Q: What is the target, and where is the site?

A: It is the flagellar protein FlbD from Aeromicrobium, or possibly one domain of it. The site spans several strands and their adjoining loops. All structures and binding effects here are computed estimates that await experimental confirmation.

Q: The target sequence is: MIQLHHSDGRGFWLNPDLVETLSDADPWTRIDLVSDRAMLVTETPDEVAAIIDAYRVDLSRRATAPAEAPAAPQRDAQVIQLRR

The starting antibody Fv is: VH: EVQLVESGPALVKPTQTLTLTCSFSGFSLSTSSVGVSWIRQPPGKALEWLALIMPVKGSDYITYSSSLKTRLTISKDTSKSQVVLTMTNMDPVDTATYYCARLSVDDYNASLWFDLWGRGTLVTVSS VL: QPVLTQPPSASGTPGQRVTISCSGSSSNFGKSSVSWYQQVPGTAPKLLIYGNDKRPSGVPDRFSGSKSATSASLAISGLQSEDEADYYCAADDYGDGITTVFGGGTKLTVL

How are residues named?

A: H: and L: mark the antibody's heavy and light chains, each numbered sequentially. Unprefixed residues are the target's. Each step is compared with the parent, the best design so far.

Q: Is the H:V105F, L:K31Y variant a weaker or stronger partner for the target?

A: Weaker, by prediction. H:F105 keeps valine's contact with W28 and reaches S7. L:Y31 retains a backbone hydrogen bond to R30 but loses lysine's salt bridge to D32. Either the added bulk or the lost charge could be responsible.

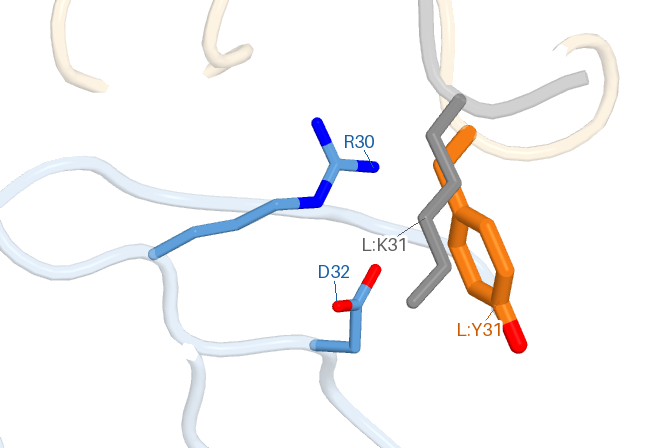
L:K31Y beside R30 and D32, with the old side chain gray, the new one orange and target residues blue. Dashes in these pictures mark polar contacts in a single prediction; only those that persist from model to model count as bonds in the text.

Q: Gain, loss or no change from H:Y61R with H:Y108W?

A: Essentially no predicted change, so the parent stays. H:R61 trades tyrosine's hydrogen bonds to D26 for a salt bridge. H:W108 loses a side-chain hydrogen bond to R37 but adds contact with H6 and F12. These exchanges may balance.

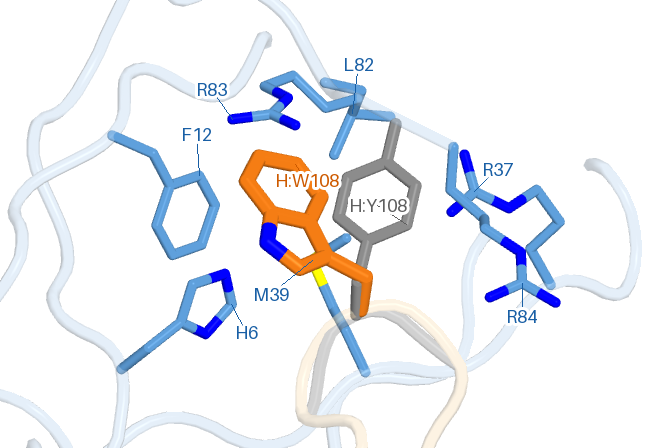
H:Y108W with H6, F12, R37 and M39.

Q: Would H:S32T with H:V105S be worth keeping?

A: No, modelled binding declines. H:T32 loses serine's hydrogen bond to the S7 backbone, and H:S105 leaves W28. A small polar side chain probably covers that tryptophan less well than valine, though neither swap is isolated.

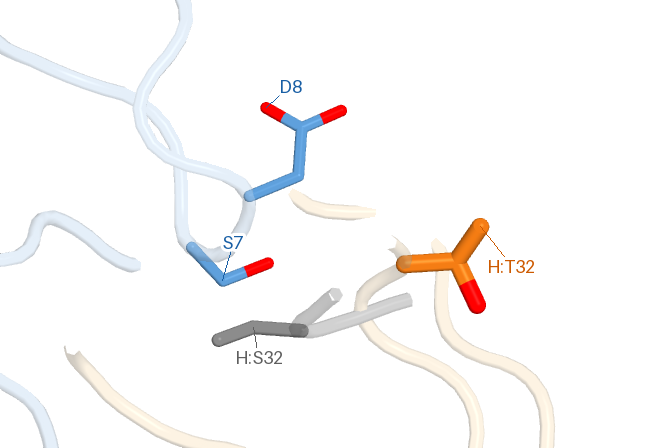
H:S32T with S7 and D8.

Q: Do H:Y61D and L:Y94S make a weaker or stronger partner?

A: Weaker, the predictions suggest. Where tyrosine hydrogen-bonds to D26, H:D61 brings another negative charge, which plausibly repels it. L:S94 still meets A25, with a much smaller side chain.

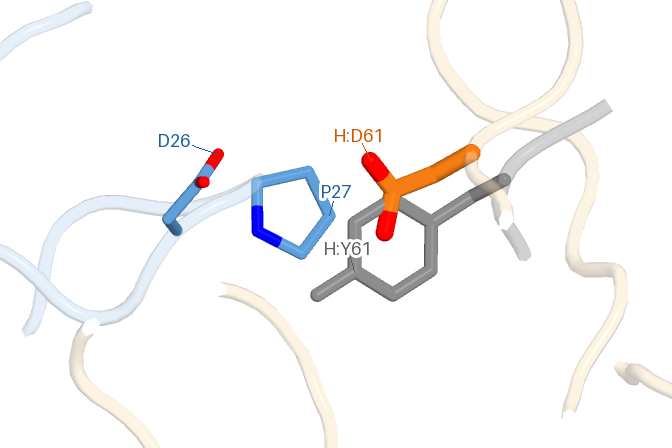
H:Y61D with D26 and P27.

Q: Gain, loss or no change from H:S32T with L:G97D?

A: A predicted loss. H:T32 again gives up the S7 hydrogen bond, although H:S33 forms one instead. L:D97, like the glycine it replaces, only grazes D26. These contacts leave the decline largely unexplained.

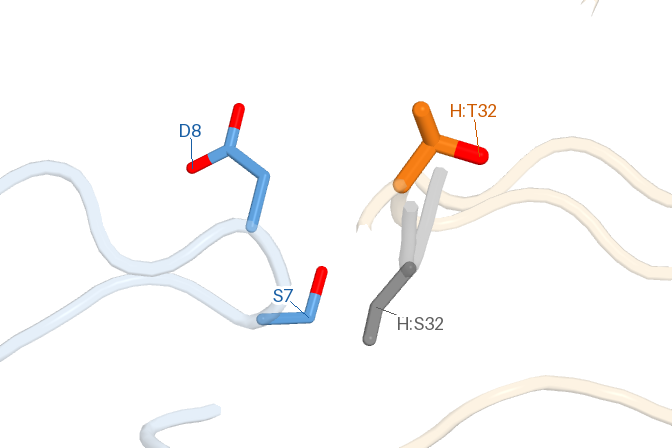
H:S32T with S7 and D8.

Q: If H:S32F and H:Y61R were adopted, would they be worth keeping?

A: No, computed binding falls. H:F32 lies against S7 and D8 without serine's hydrogen bond, while H:R61 again replaces hydrogen bonds to D26 with a salt bridge. The ring may suit this polar loop poorly, but its effect is not isolated.

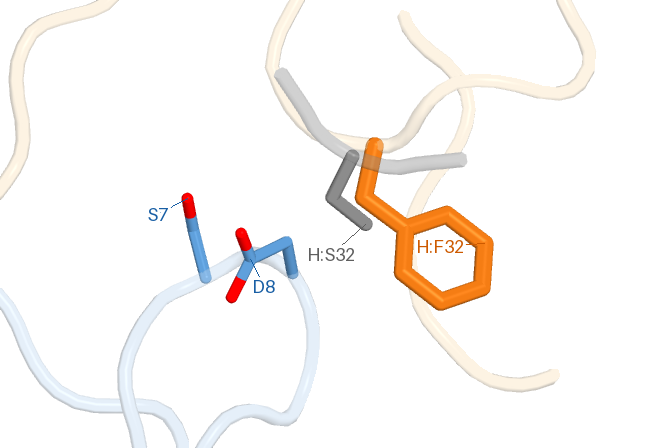
H:S32F with S7 and D8.

Q: Is the H:Y61K, H:A110F variant weaker or stronger?

A: Far weaker, by prediction, and no reliable bound arrangement emerges. In the parent, H:Y61 hydrogen-bonds to D26, while H:A110 pairs its backbone with A38 and nestles against A38, M39 and L40. Phenylalanine may not fit so close to that strand.

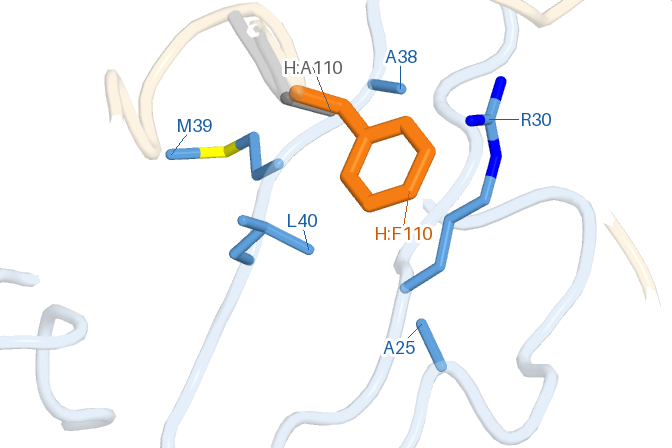
H:A110F with A25, R30, A38, M39 and L40.

Q: Gain, loss or no change from H:D107Y with L:Y94H?

A: A predicted gain, and this becomes the parent. H:Y107 gives up aspartate's hydrogen bonds to H6 and S7 but still rests against both, keeps its backbone bond to L40 and reaches W28. L:H94 retains the A25 contact, adds hydrogen bonds to the A25 and D26 backbones, and also meets W28. Elsewhere, H:L112 joins them at W28, while H:Y61 loses some contact with D26. Fuller burial of the tryptophan may explain the pair's benefit.

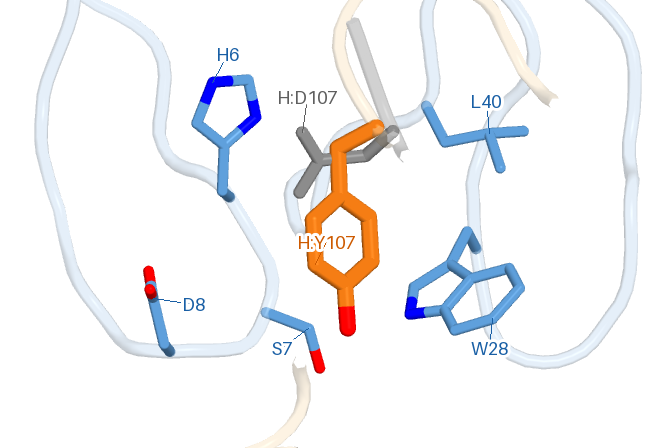
H:D107Y with H6, S7, D8, W28 and L40.

Q: Would H:Y107L with L:K31E be worth keeping?

A: No, predicted binding drops sharply. H:L107 touches the same residues as tyrosine. L:E31 keeps the backbone bond to R30 but no longer lies against it, and H:S32 and L:H94 lose hydrogen bonds to the target's backbone. Removing the ring, or putting an acid near D32, might unsettle the wider interface.

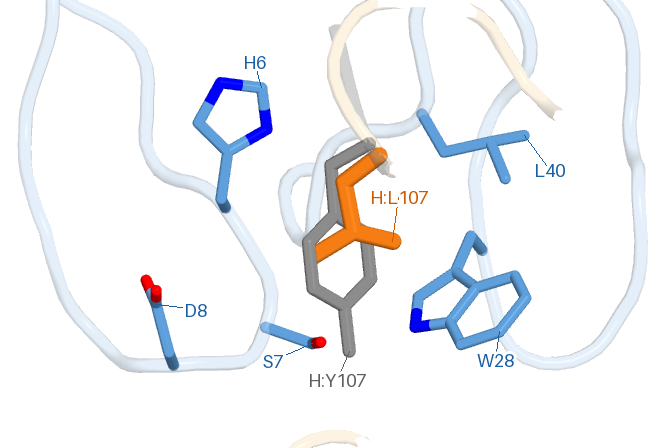
H:Y107L with H6, S7, D8, W28 and L40.

Q: Do H:N109Y and H:A110L make a weaker or stronger partner?

A: Much weaker in the model, with no trustworthy placement on the target. The parent's H:N109 only brushes R37 and A38, whereas H:A110 sits snugly against that strand. Crowding from the enlarged alanine position is again plausible, though the tyrosine may contribute.

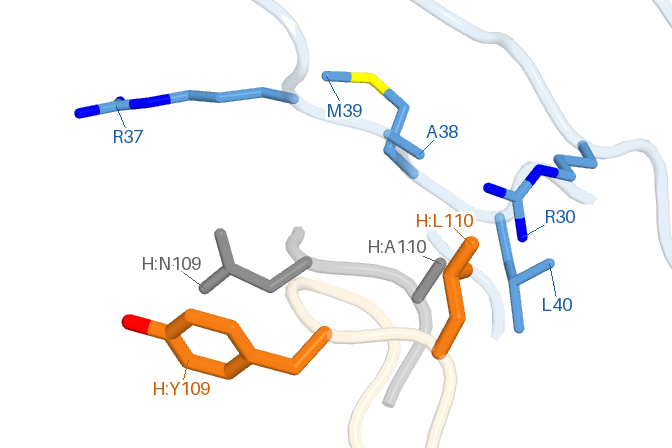
H:N109Y and H:A110L with R30, R37, A38, M39 and L40.

Q: Gain, loss or no change from H:S32G with L:I98L?

A: A computed gain, and both swaps enter the parent. H:G32 loses serine's hydrogen bonds to the S7 and D8 backbones. L:L98 covers P27 and W28 as isoleucine does, and H:Y61 regains contact with D26. The contacts offer no clear explanation, though leucine's shape or glycine's flexibility might improve the fit.

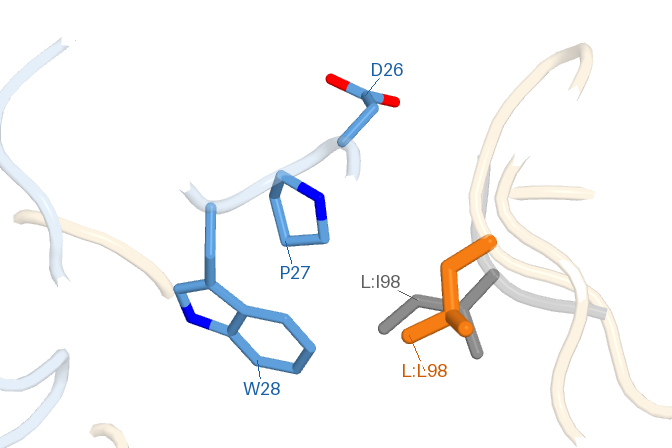
L:I98L with D26, P27 and W28.

Q: Would H:P55L with H:Y108D be worth keeping?

A: Yes, predicted binding improves, making this the parent. Tyrosine at H:108 leans on H6, R37 and M39. Aspartate instead forms salt bridges with R10 and R37 and a hydrogen bond to H6, keeping the backbone bond to R37. H:L55 just skims S7, where proline has no steady contact, and H:Y61 slips off D26. Matching the arginines' positive charge seems the likelier cause, although the swaps come together.

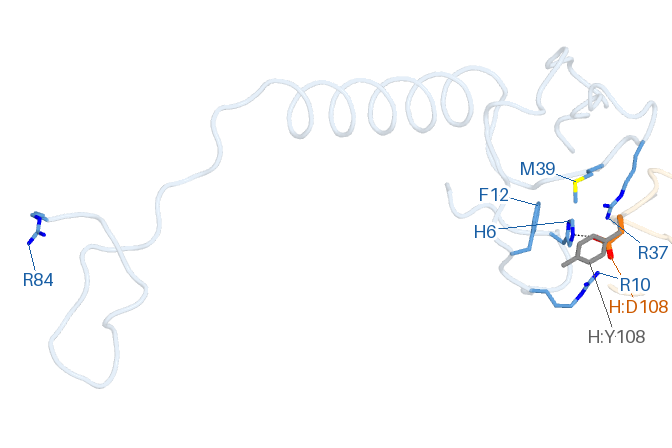
H:Y108D with H6, R10, F12, R37 and M39.

Q: Is the H:N109E, H:A110L variant weaker or stronger?

A: Far weaker, the model suggests. H:E109 loses asparagine's backbone pairing with A38. H:L110 adds contact with R30 and M39 but loses its own backbone bond to A38. H:D108 also lets go of R37, and L:K31 of S23. The larger side chain probably pries the loop away from the strand, which would fit every step that enlarges H:A110.

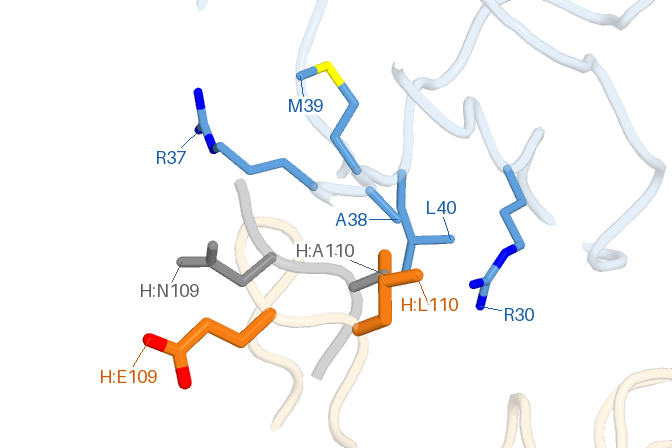
H:N109E and H:A110L with R30, R37, A38, M39 and L40.

Q: Gain, loss or no change from H:Y107R with H:D108K?

A: A large predicted loss. H:R107 still touches H6 but leaves W28 and L40, and brings its positive charge near R10. H:K108 forfeits aspartate's salt bridges and hydrogen bonds, scarcely reaching A38 and M39. This basic patch probably repels the new pair.

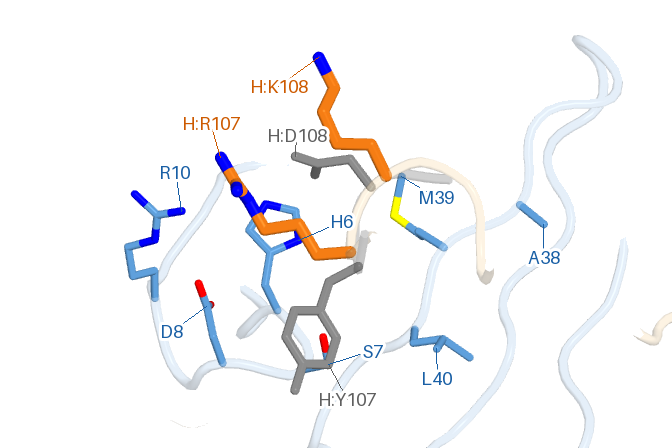
H:Y107R and H:D108K with H6, R10, A38, M39 and L40.

Q: Would H:L55F with L:K31S be worth keeping?

A: Not especially; modelled binding barely changes, and the parent stays. H:F55 remains at the fringe near S7. L:S31 loses lysine's hydrogen bond to S23 but keeps both the backbone bond and close contact with R30, which may matter more.

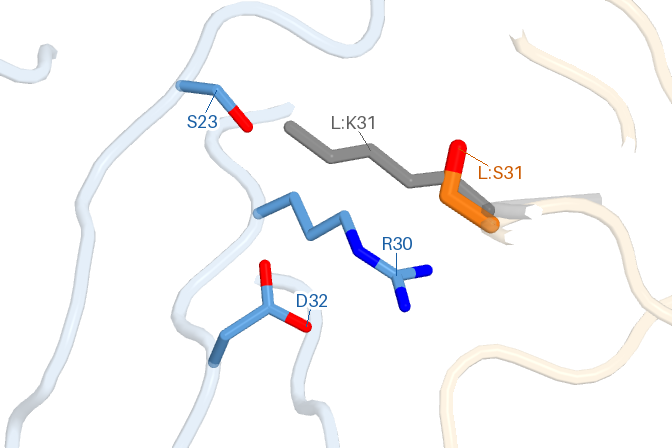
L:K31S with S23, R30 and D32.

Q: Do H:K57T and H:Y107F make a weaker or stronger partner?

A: Neither, by prediction, so they are not carried forward. H:T57 still touches T42 without lysine's hydrogen bond. H:F107 loses side-chain contact with D8 and L40 but keeps H6, S7, W28 and the backbone bond to L40, while H:Y61 returns to D26. The tyrosine hydroxyl appears dispensable.

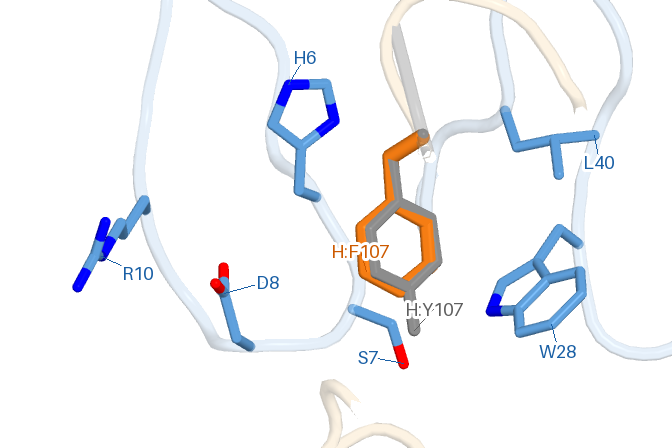
H:Y107F with H6, S7, D8, R10, W28 and L40.

Q: Which design is best overall?

A: The one carrying H:S32G, H:P55L, H:D107Y, H:Y108D, L:Y94H and L:I98L. It is predicted to bind far better than the start, with a confidently modelled interface. Its sequence is: VH: EVQLVESGPALVKPTQTLTLTCSFSGFSLSTGSVGVSWIRQPPGKALEWLALIMLVKGSDYITYSSSLKTRLTISKDTSKSQVVLTMTNMDPVDTATYYCARLSVDYDNASLWFDLWGRGTLVTVSS VL: QPVLTQPPSASGTPGQRVTISCSGSSSNFGKSSVSWYQQVPGTAPKLLIYGNDKRPSGVPDRFSGSKSATSASLAISGLQSEDEADYYCAADDHGDGLTTVFGGGTKLTVL

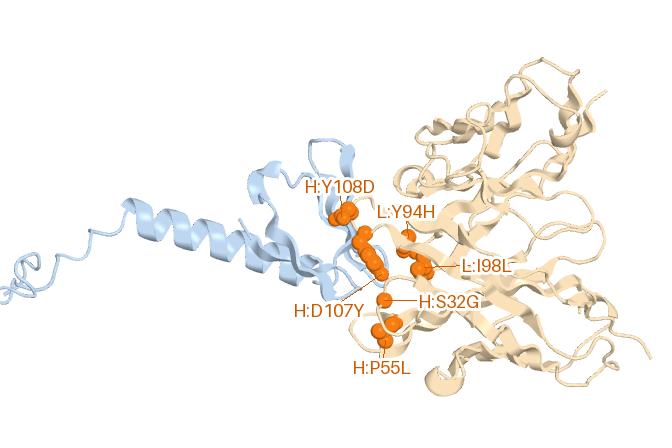
The whole final complex, with the target pale blue, the binder pale orange and side chains that differ from the start as orange spheres.

Q: What does this target want from a binder?

A: The predictions favor a third heavy-chain binding loop lying close along the R37 to L40 strand, held by backbone hydrogen bonds from H:107 through H:110. They prefer an aromatic ring at H:107, an acid at H:108 facing R10 and R37, and a small alanine at H:110.

Around P27 and W28, they favor a largely hydrophobic cover from H:M54, H:V56, H:Y61, H:V105, H:L112 and L:L98, with L:H94 hydrogen-bonding to the neighboring backbone. Lysine or serine at L:31 maintains contact with R30, and H:55 and H:57 appear tolerant.

Because the swaps come in pairs, these individual preferences remain inferences. With that caveat, the predictions argue against bulk at H:110, positive charge at H:107 and H:108, acids at H:61 or L:31, and side chains larger than serine at H:32.